The starting design is an antibody Fv set against an Amphi-Trp domain-containing protein from Clostridia.

Target: MKYQEGFFGSRSDFAEFIKKIIPDLFSKRLVVEGQSVVLPTDRDLEYKIKYDVDDDGGSFTLKVSWENEVAGDDDVEVEVDAD

Starting design: VH: DVQLQESGPSLVKPSQTLSLTCSVTGDSINSNAGSWIRKFPGNRLEYMGYVKSKDDIYYNPSLKSRISITRDTSKNQYYLDLNSVTTEDTATYYCANGPLEYWGQGTLVTVSA VL: DIVLTQSPATLSVTPGNSVSLSCRASQSLIAMVHWYQQKSHESPRLLIKFTSSLASGIPSRFSGSGSGTDFTLSINSVETEDFGMYFCQQPNIYRPTFGGGTKLEIK

The predicted pose of the binder on its target:
Amino acid sequence: MKYQEGFFGSRSDFAEFIKKIIPDLFSKRLVVEGQSVVLPTDRDLEYKIKYDVDDDGGSFTLKVSWENEVAGDDDVEVEVDAD
Amino acid sequence: DVQLQESGPSLVKPSQTLSLTCSVTGDSINSNAGSWIRKFPGNRLEYMGYVKSKDDIYYNPSLKSRISITRDTSKNQYYLDLNSVTTEDTATYYCANGPLEYWGQGTLVTVSA
Amino acid sequence: DIVLTQSPATLSVTPGNSVSLSCRASQSLIAMVHWYQQKSHESPRLLIKFTSSLASGIPSRFSGSGSGTDFTLSINSVETEDFGMYFCQQPNIYRPTFGGGTKLEIK
């Protein structure tokens, strides 16, 4: 499922927005279209910053991503196999 | 100072297309979004949609394929077309910027036979 | 769609008293509600951005608060110029919605 929200505002509006949502993200109170955003605490997060700019405009992106185990990967005793 | 002004007919017959213009002064619309909002009798507000560019347009699903919002950056204007109107489309129509900080004065459009 | 339910529908107040207006969302929001005032024969006027940030030129007797599904606009010491309609709005550009409004009138 994909959830998204978007907003128009000035640079100072964006600063206000960031100040409000960052604490919520880490306290599990951030929601997007009613869905709670939960950062995993039991695995590594990949996070990156991207800055694109040209004559027509620009963007700044902060992305945080992670992997889940694939459903059905259940042979947890493979490490007990003797040669 | 940014100013918006709605213009167009105040009376439209059922089944016709309601067409309104929003003229913007004091800033260019090139890099900004324009929104349309209407207020029904009884004080209910409905967000109709926005246009920012040819690839960044939103329409309220309740208006589905009846609505078209466009712009002409050379005239610094936004446009609203609402097809197949009924008496339930009688409302005061406003244009506004993307963040809804600056609103036009509004224009009352009555749909009546 | 996110439904915003405002209560009460009408609120009568004597100037000088303080009031609170309620906006309840059908789903949790990113704590992002805007508030507008609309007086008779005028366009809506933005009062509060992002739940609690006062818009430019708005008197400090207006304030906003809330989170999740419950949001409040407060007017400390209502003045005669404050009578009119008040609307909350959730500003997600992919699904913007307004509340049904609260009429603030003189008691």
């Amino acid at each position: 499922m994909k959830y998204q929200e978007g907003f128009f505002g000035s640079r100072s509006d964006f600063a206000e927005f960031i100040k409000k949502i960052i604490p919520d993200l880490f306290s599990k109170r951030l929601v997007v279209e009613g869905q709670s955003v939960v950062l995993p605490t039991d695995r590594d997060l990949e996070y990156k910053i991207k800055y694109d700019v040209d004559d027509d405009g620009g963007s700044f992106t902060l992305k945080v991503s992670w992997e889940n185990e694939v459903a059905g990967d259940d042979d947890v005793e493979v490490e007990v196999d003797a040669d | 100072d940014v100013q918006l002004q709605e213009s167009g007919p105040s009376l439209v017959k059922p089944s016709q297309t309601l067409s309104l213009t929003c003229s913007v002064t004091g800033d260019s619309i090139n890099s900004n979004a324009g929104s349309w909002i209407r207020k029904f009798p009884g004080n209910r507000l409905e967000y109709m949609g926005y246009v920012k560019s040819k690839d960044d347009i939103y329409y309220n699903p309740s208006l589905k394929s009846r609505i078209s919002i466009t712009r002409d950056t050379s005239k610094n204007q936004y446009y609203l077309d609402l097809n197949s109107v009924t008496t339930e489309d009688t409302a005061t129509y406003y244009c506004a910027n993307g963040p809804l900080e600056y609103w036009g004065q509004g224009t009352l459009v009555t749909v009546s036979a | 769609d996110i439904v915003l339910t405002q209560s009460p529908a009408t609120l009568s107040v004597t100037p000088g008293n303080s009031v609170s207006l309620s906006c309840r969302a059908s789903q949790s929001l990113i704590a992002m509600v805007h508030w507008y005032q609309q007086k008779s024969h005028e366009s809506p006027r933005l009062l509060i951005k992002f739940t609690s940030s006062l818009a430019s030129g708005i008197p400090s007797r207006f304030s906003g608060s809330g989170s999740g599904t419950d949001f409040t606009l407060s007017i400390n010491s209502v003045e005669t110029e404050d009578f009119g309609m008040y609307f909350c709005q959730q500003p997600n550009i992919y699904r913007p919605t307004f509340g049904g409004g609260t009429k603030l009138e003189i008691k």

Binder residues carry H: or L: for the heavy or light chain, and target residues have no prefix. Numbering is sequential along each chain, not by an antibody scheme. All structures and binding effects here are computed predictions, not experimental measurements.

The light chain makes most of the contacts. CDR-L3 lies along the target loop from Gln4 to Phe8, CDR-L1 reaches Phe7, Leu30 and Val31, and CDR-L2 faces the helix bearing Asp13, Glu16 and Lys20. The heavy chain gathers around Phe8.

## H:Y50L and L:I30T

H:Tyr50 packs against Phe8, and L:Ile30 against Glu5, Phe7 and Leu30. What do H:Y50L and L:I30T do together? Predicted affinity is about the same, so the starting design remains the running best. The leucine still meets Phe8, while the threonine keeps Leu30, leaves Phe7 and hydrogen-bonds to Glu5. Gains and losses may cancel.

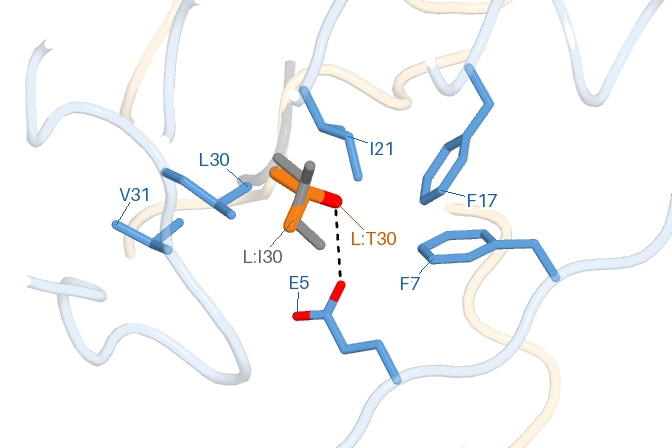
L:I30T near Glu5, Phe7 and Leu30, with the old side chain gray, the new one orange and target residues blue. Throughout, dashed lines are the polar contacts of just the one model drawn; the discussion ignores those that don't recur across predictions.

## L:M32W and L:Y94L

L:Met32 touches Phe7, Phe17 and Lys20, while L:Tyr94 lies along Gln4, Glu5 and Gly6. How does a mutant with L:M32W and L:Y94L fare? Predicted affinity barely moves, and neither edit is kept. The tryptophan loses Phe7 and the leucine loses Gly6, but the remaining packing apparently suffices.

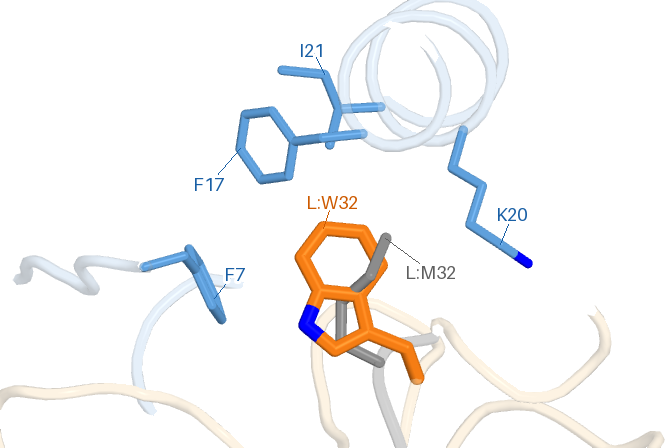
L:M32W beside Phe7, Phe17 and Lys20.

## H:K52Y

H:Lys52 rests against Phe8. What happens with H:K52Y? Predicted affinity holds level, and lysine stays. The tyrosine also meets Phe8, apparently serving no better than lysine's hydrocarbon stem.

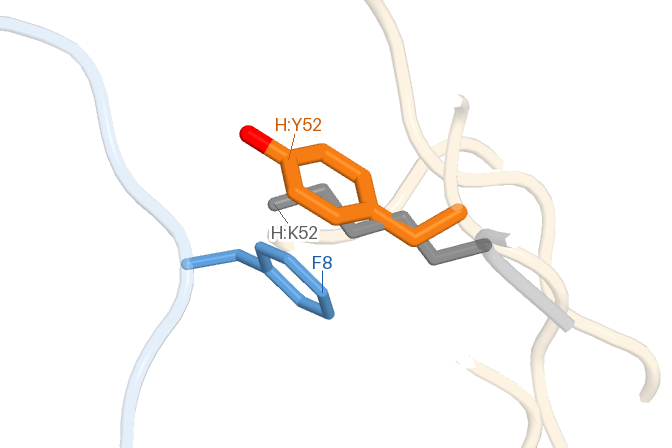
H:K52Y beside Phe8.

## L:L29I

L:Leu29 only grazes Val31. Does L:L29I matter? The running best stands, with predicted affinity essentially unchanged. Isoleucine is just as peripheral, which probably explains why.

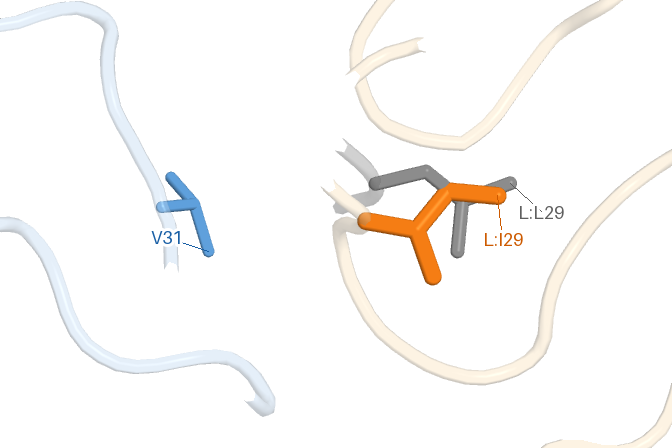
L:L29I near Val31.

## H:Y50W and L:S52D

H:Tyr50 sits against Phe8, and L:Ser52 just brushes Lys20. What comes of H:Y50W with L:S52D? Predicted affinity increases, and this mutant becomes the running best. Tryptophan offers Phe8 a broader ring, and aspartate forms a salt bridge with Lys20, despite lying near the like-charged Glu16. Either edit could be responsible.

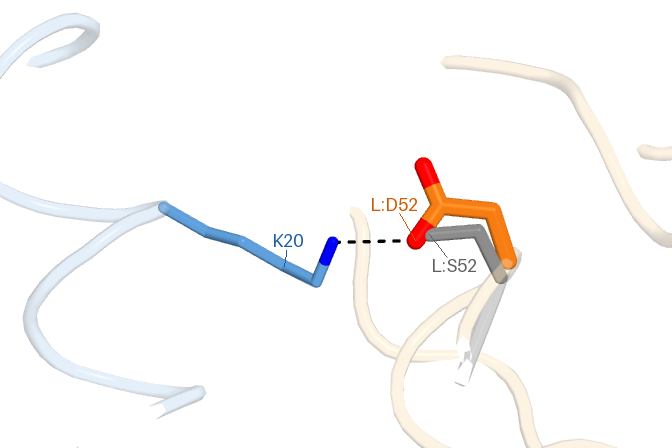
L:S52D beside Lys20.

## H:W50F and L:S53G

H:Trp50 contacts Phe8, and L:Ser53 hydrogen-bonds to Glu16. What follows from H:W50F and L:S53G? Predicted affinity is lower, so both are dropped. Phenylalanine still reaches Phe8, but glycine makes no lasting contact, and L:Phe50 loses its packing with Glu16. The missing hydroxyl, the smaller ring or both may account for the decrease.

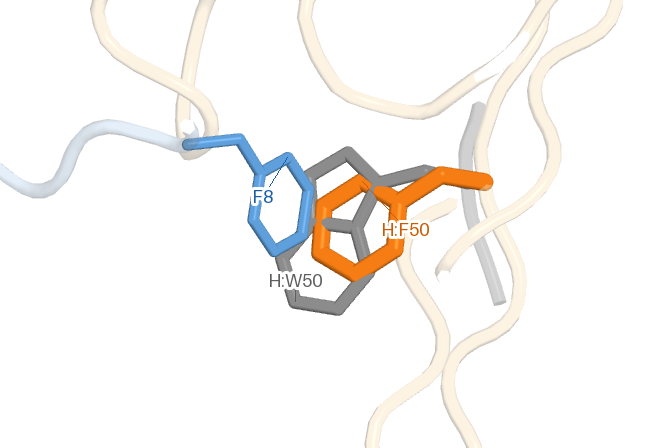
H:W50F beside Phe8.

## H:K52R

In the running best, H:Lys52 hardly reaches Phe8. What does H:K52R change? Predicted affinity stays much the same, and the edit is set aside. Arginine does pack against Phe8, but this extra contact seems to add little.

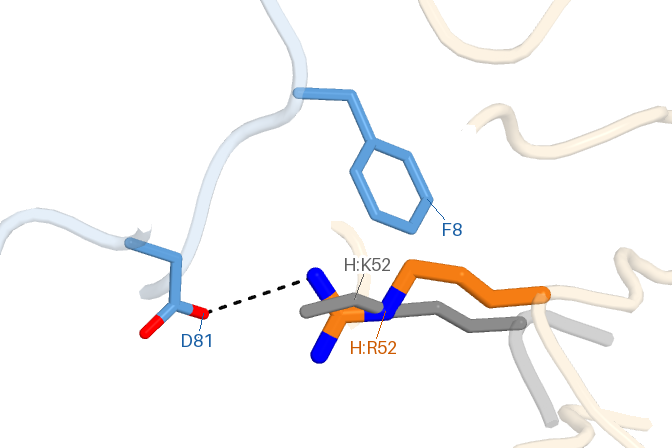
H:K52R with Phe8 and Asp81.

## L:M32F

L:Met32 lies against Phe7, Phe17 and Lys20. How does L:M32F compare? There is no clear shift in predicted affinity, so methionine remains. Phenylalanine keeps those partners and adds Ile21. Together with the tryptophan mutant, this suggests that aromatic bulk brings little here.

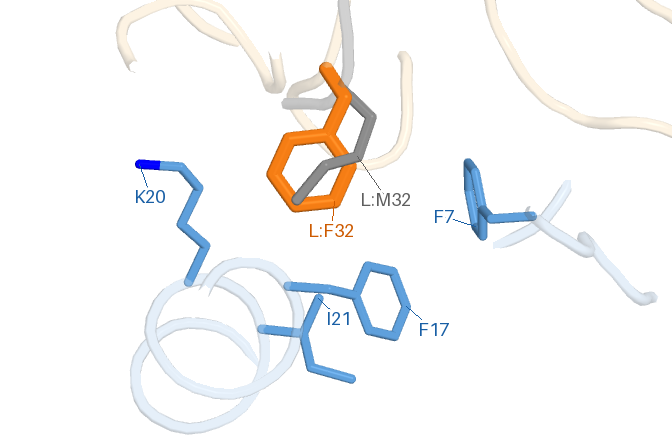
L:M32F among Phe7, Phe17, Lys20 and Ile21.

## L:I30N

L:Ile30 now packs against Glu5, Phe7, Ile21 and Leu30. What is the effect of L:I30N? Predicted affinity is higher, and the edit joins the running best. Of the old partners, asparagine keeps only Leu30, but it packs against Val31 and hydrogen-bonds to its backbone. The amide probably suits this loop's available backbone groups. Polarity alone may not be enough, since the earlier threonine mutant showed no gain.

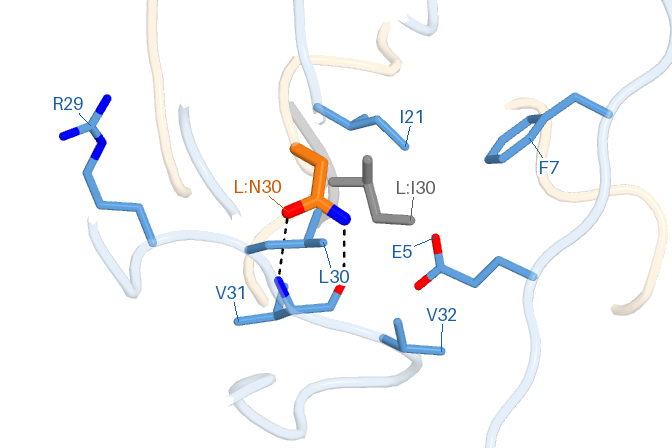
L:I30N with Glu5, Phe7, Leu30 and Val31.

## H:K52Y on the updated design

H:Lys52 still only skims Phe8. Does H:K52Y behave differently in this setting? Predicted affinity is again about level, and the running best is unchanged. Like arginine, tyrosine adds packing against Phe8 without evident benefit.

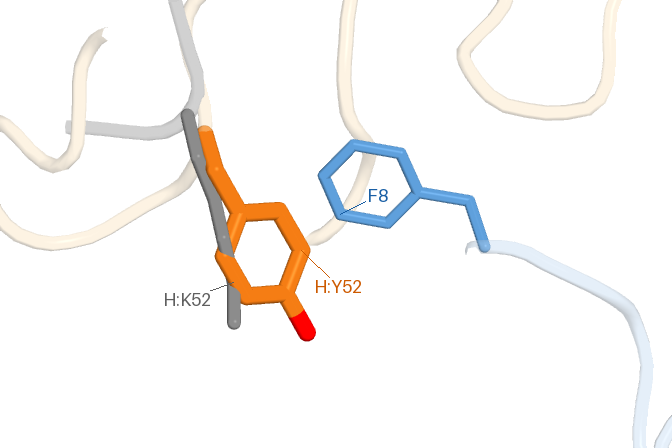
H:K52Y next to Phe8.

## L:N30T and L:Y94E

L:Asn30 touches Leu30 and Val31, bonding to the latter's backbone, and L:Tyr94 covers Gln4 through Gly6. Where do L:N30T and L:Y94E lead? Predicted affinity decreases, and neither is retained. Threonine keeps the backbone bond but loses the packing with Val31. Glutamate hydrogen-bonds to Gln4 but leaves Glu5 and Gly6. Lost packing at either site could be the cause, as could added negative charge near Glu5.

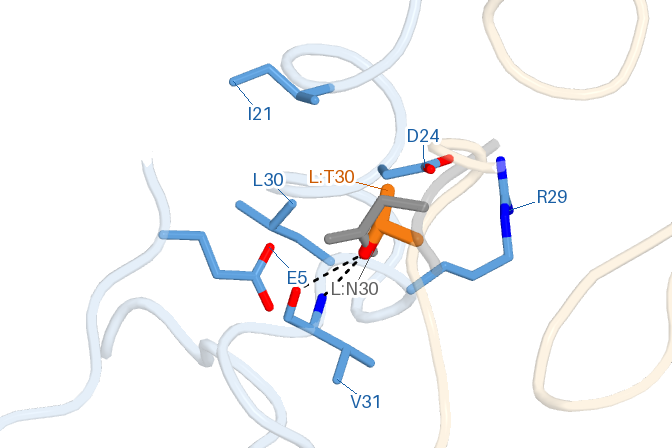
L:N30T with Arg29, Leu30 and Val31.

## L:Q27T and L:I93S

L:Gln27 lightly touches Glu33 and Gly34. L:Ile93 packs against Gly6, Phe7 and Phe8, and pairs backbone to backbone with Gly6. What do L:Q27T and L:I93S bring? This mutant has lower predicted affinity and is discarded. Threonine remains marginal. Serine keeps the backbone pairing and Phe8 and adds a hydrogen bond to the Gly6 backbone, but stops packing against Gly6 and Phe7. That lost nonpolar cover is the likelier cause, though the edits were not separated.

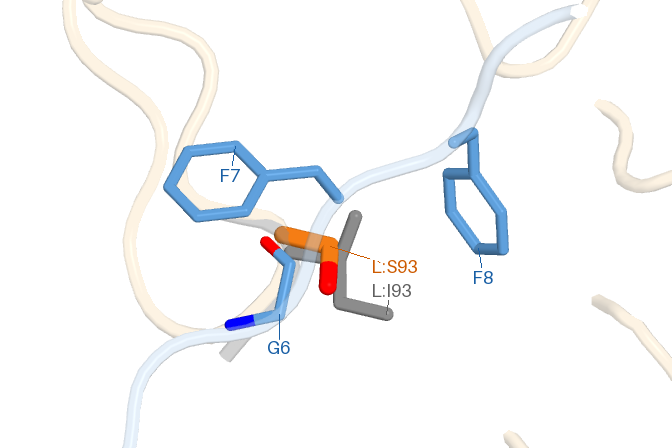
L:I93S along Gly6, Phe7 and Phe8.

## L:S28T and L:D52W

L:Ser28 contacts Val31, while L:Asp52 pairs with Lys20 close to Glu16. How do L:S28T and L:D52W play out? Predicted affinity decreases, leaving the running best in place. Threonine keeps Val31. Tryptophan packs against Lys20 but cannot form a salt bridge, and L:Phe50 loses contact with Glu16. The charge pair may be worth more than relief from repulsion by Glu16.

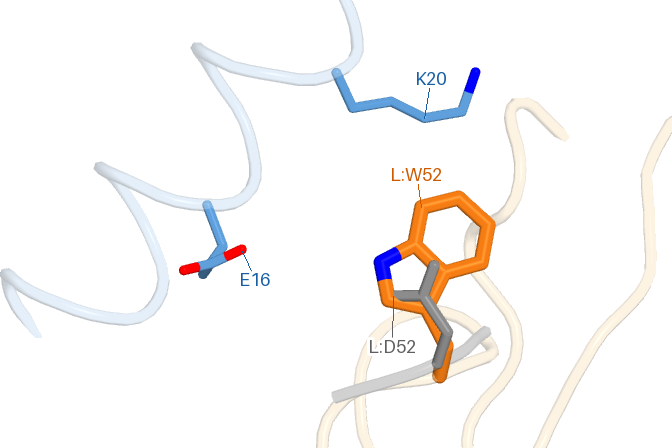
L:D52W with Glu16 and Lys20.

## H:P99A and L:M32K

H:Pro99 meets Phe8 and Gly9, and L:Met32 meets Phe7, Phe17 and Lys20. What results from H:P99A with L:M32K? Predicted affinity increases, making this the running best. Alanine keeps only Phe8. Lysine forms a salt bridge with Glu5, hydrogen-bonds to the Val31 backbone and packs against Phe7 and Ile21. Nearby, L:Asn30 gains hydrogen bonds to Asp24 and the Arg29 backbone. This polar network plausibly explains the gain, although the alanine may contribute.

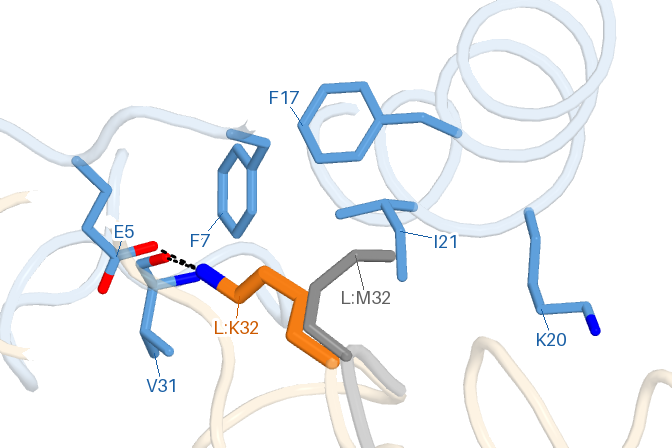
L:M32K among Glu5, Phe7, Ile21 and Val31.

## H:G98W and H:A99Y

H:Gly98 scarcely touches Phe8, and H:Ala99 packs against it. What happens under H:G98W and H:A99Y? Predicted affinity is lower, and both are rejected. Both rings reach Phe8, tyrosine adds Gly9, and H:Glu101 no longer sits close to the like-charged Asp13. These contacts do not explain the decrease; the bulk may strain CDR-H3.

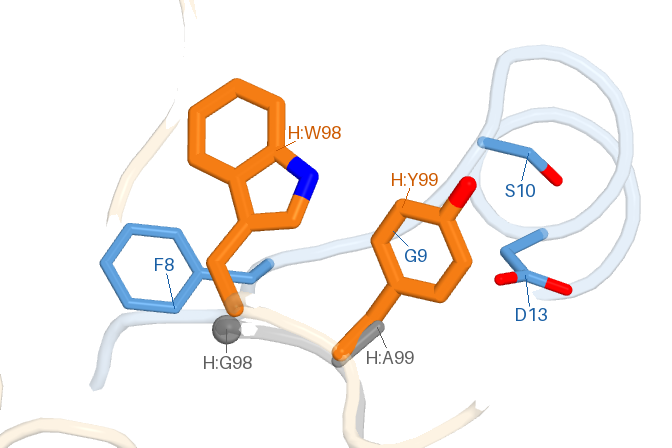
H:G98W and H:A99Y near Phe8, Gly9 and Asp13.

## H:K52Y and L:A31S

H:Lys52 now forms salt bridges with Asp81 and Asp83, and L:Ala31 touches Lys20. How does H:K52Y with L:A31S compare? Predicted affinity is little changed, so neither is carried forward. Serine keeps Lys20, tyrosine trades the salt bridges for Phe8, and H:Ala99 loses Phe8. Those bridges appear replaceable.

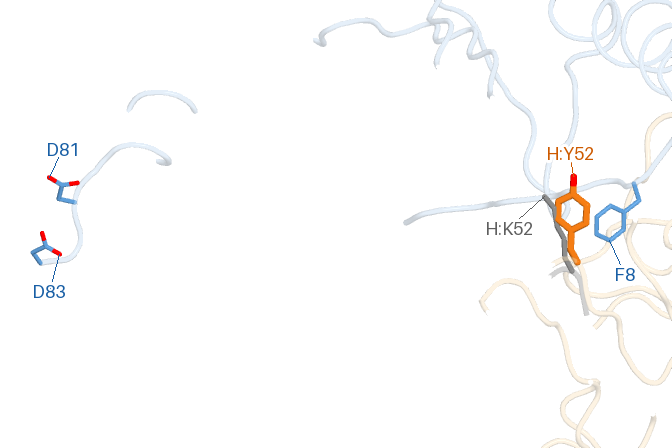
H:K52Y with Phe8, Asp81 and Asp83.

## What this target wants

The best design overall carries H:Y50W, H:P99A, L:I30N, L:M32K and L:S52D. Its predicted affinity is much higher than the starting design's, and its modelled interface is of moderate confidence.

Final design: VH: DVQLQESGPSLVKPSQTLSLTCSVTGDSINSNAGSWIRKFPGNRLEYMGWVKSKDDIYYNPSLKSRISITRDTSKNQYYLDLNSVTTEDTATYYCANGALEYWGQGTLVTVSA VL: DIVLTQSPATLSVTPGNSVSLSCRASQSLNAKVHWYQQKSHESPRLLIKFTDSLASGIPSRFSGSGSGTDFTLSINSVETEDFGMYFCQQPNIYRPTFGGGTKLEIK

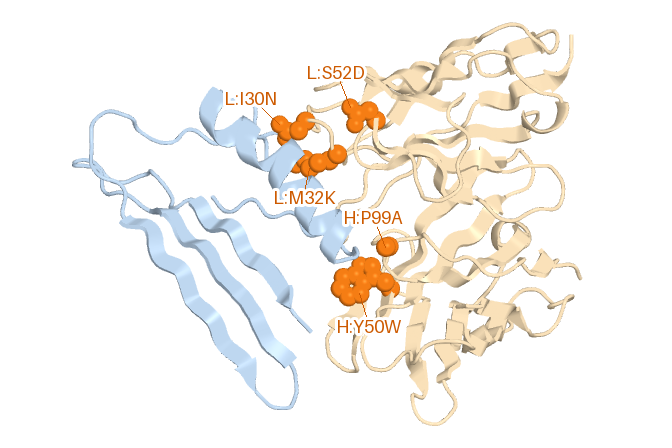
The final complex, with the target pale blue, the binder pale orange and the changed side chains as orange spheres.

The predictions favor nonpolar cover for Phe7 and Phe8, supplied by L:Ile93 and H:Trp50, with CDR-L3 hydrogen-bonded to the Gly6 backbone and L:Tyr94 lying alongside. Around this patch they favor well-placed polar groups: an amide at L:30 for the Arg29 to Val31 loop, a long positive side chain at L:32 for Glu5, an acid at L:52 for Lys20, and a hydroxyl at L:53 for Glu16. L:Phe50 packs along the helix, and L:Lys49 pairs with Asp13, though neither was varied. Of the retained edits, only L:I30N was tested alone.

Arginine or tyrosine at H:52, or aromatics at L:32, offer no predicted gain. The predictions argue against bulky rings at both H:98 and H:99 and, with less certainty because the edits were paired, against shrinking L:Ile93, placing an acid at L:94 or removing the polar groups at L:52 and L:53.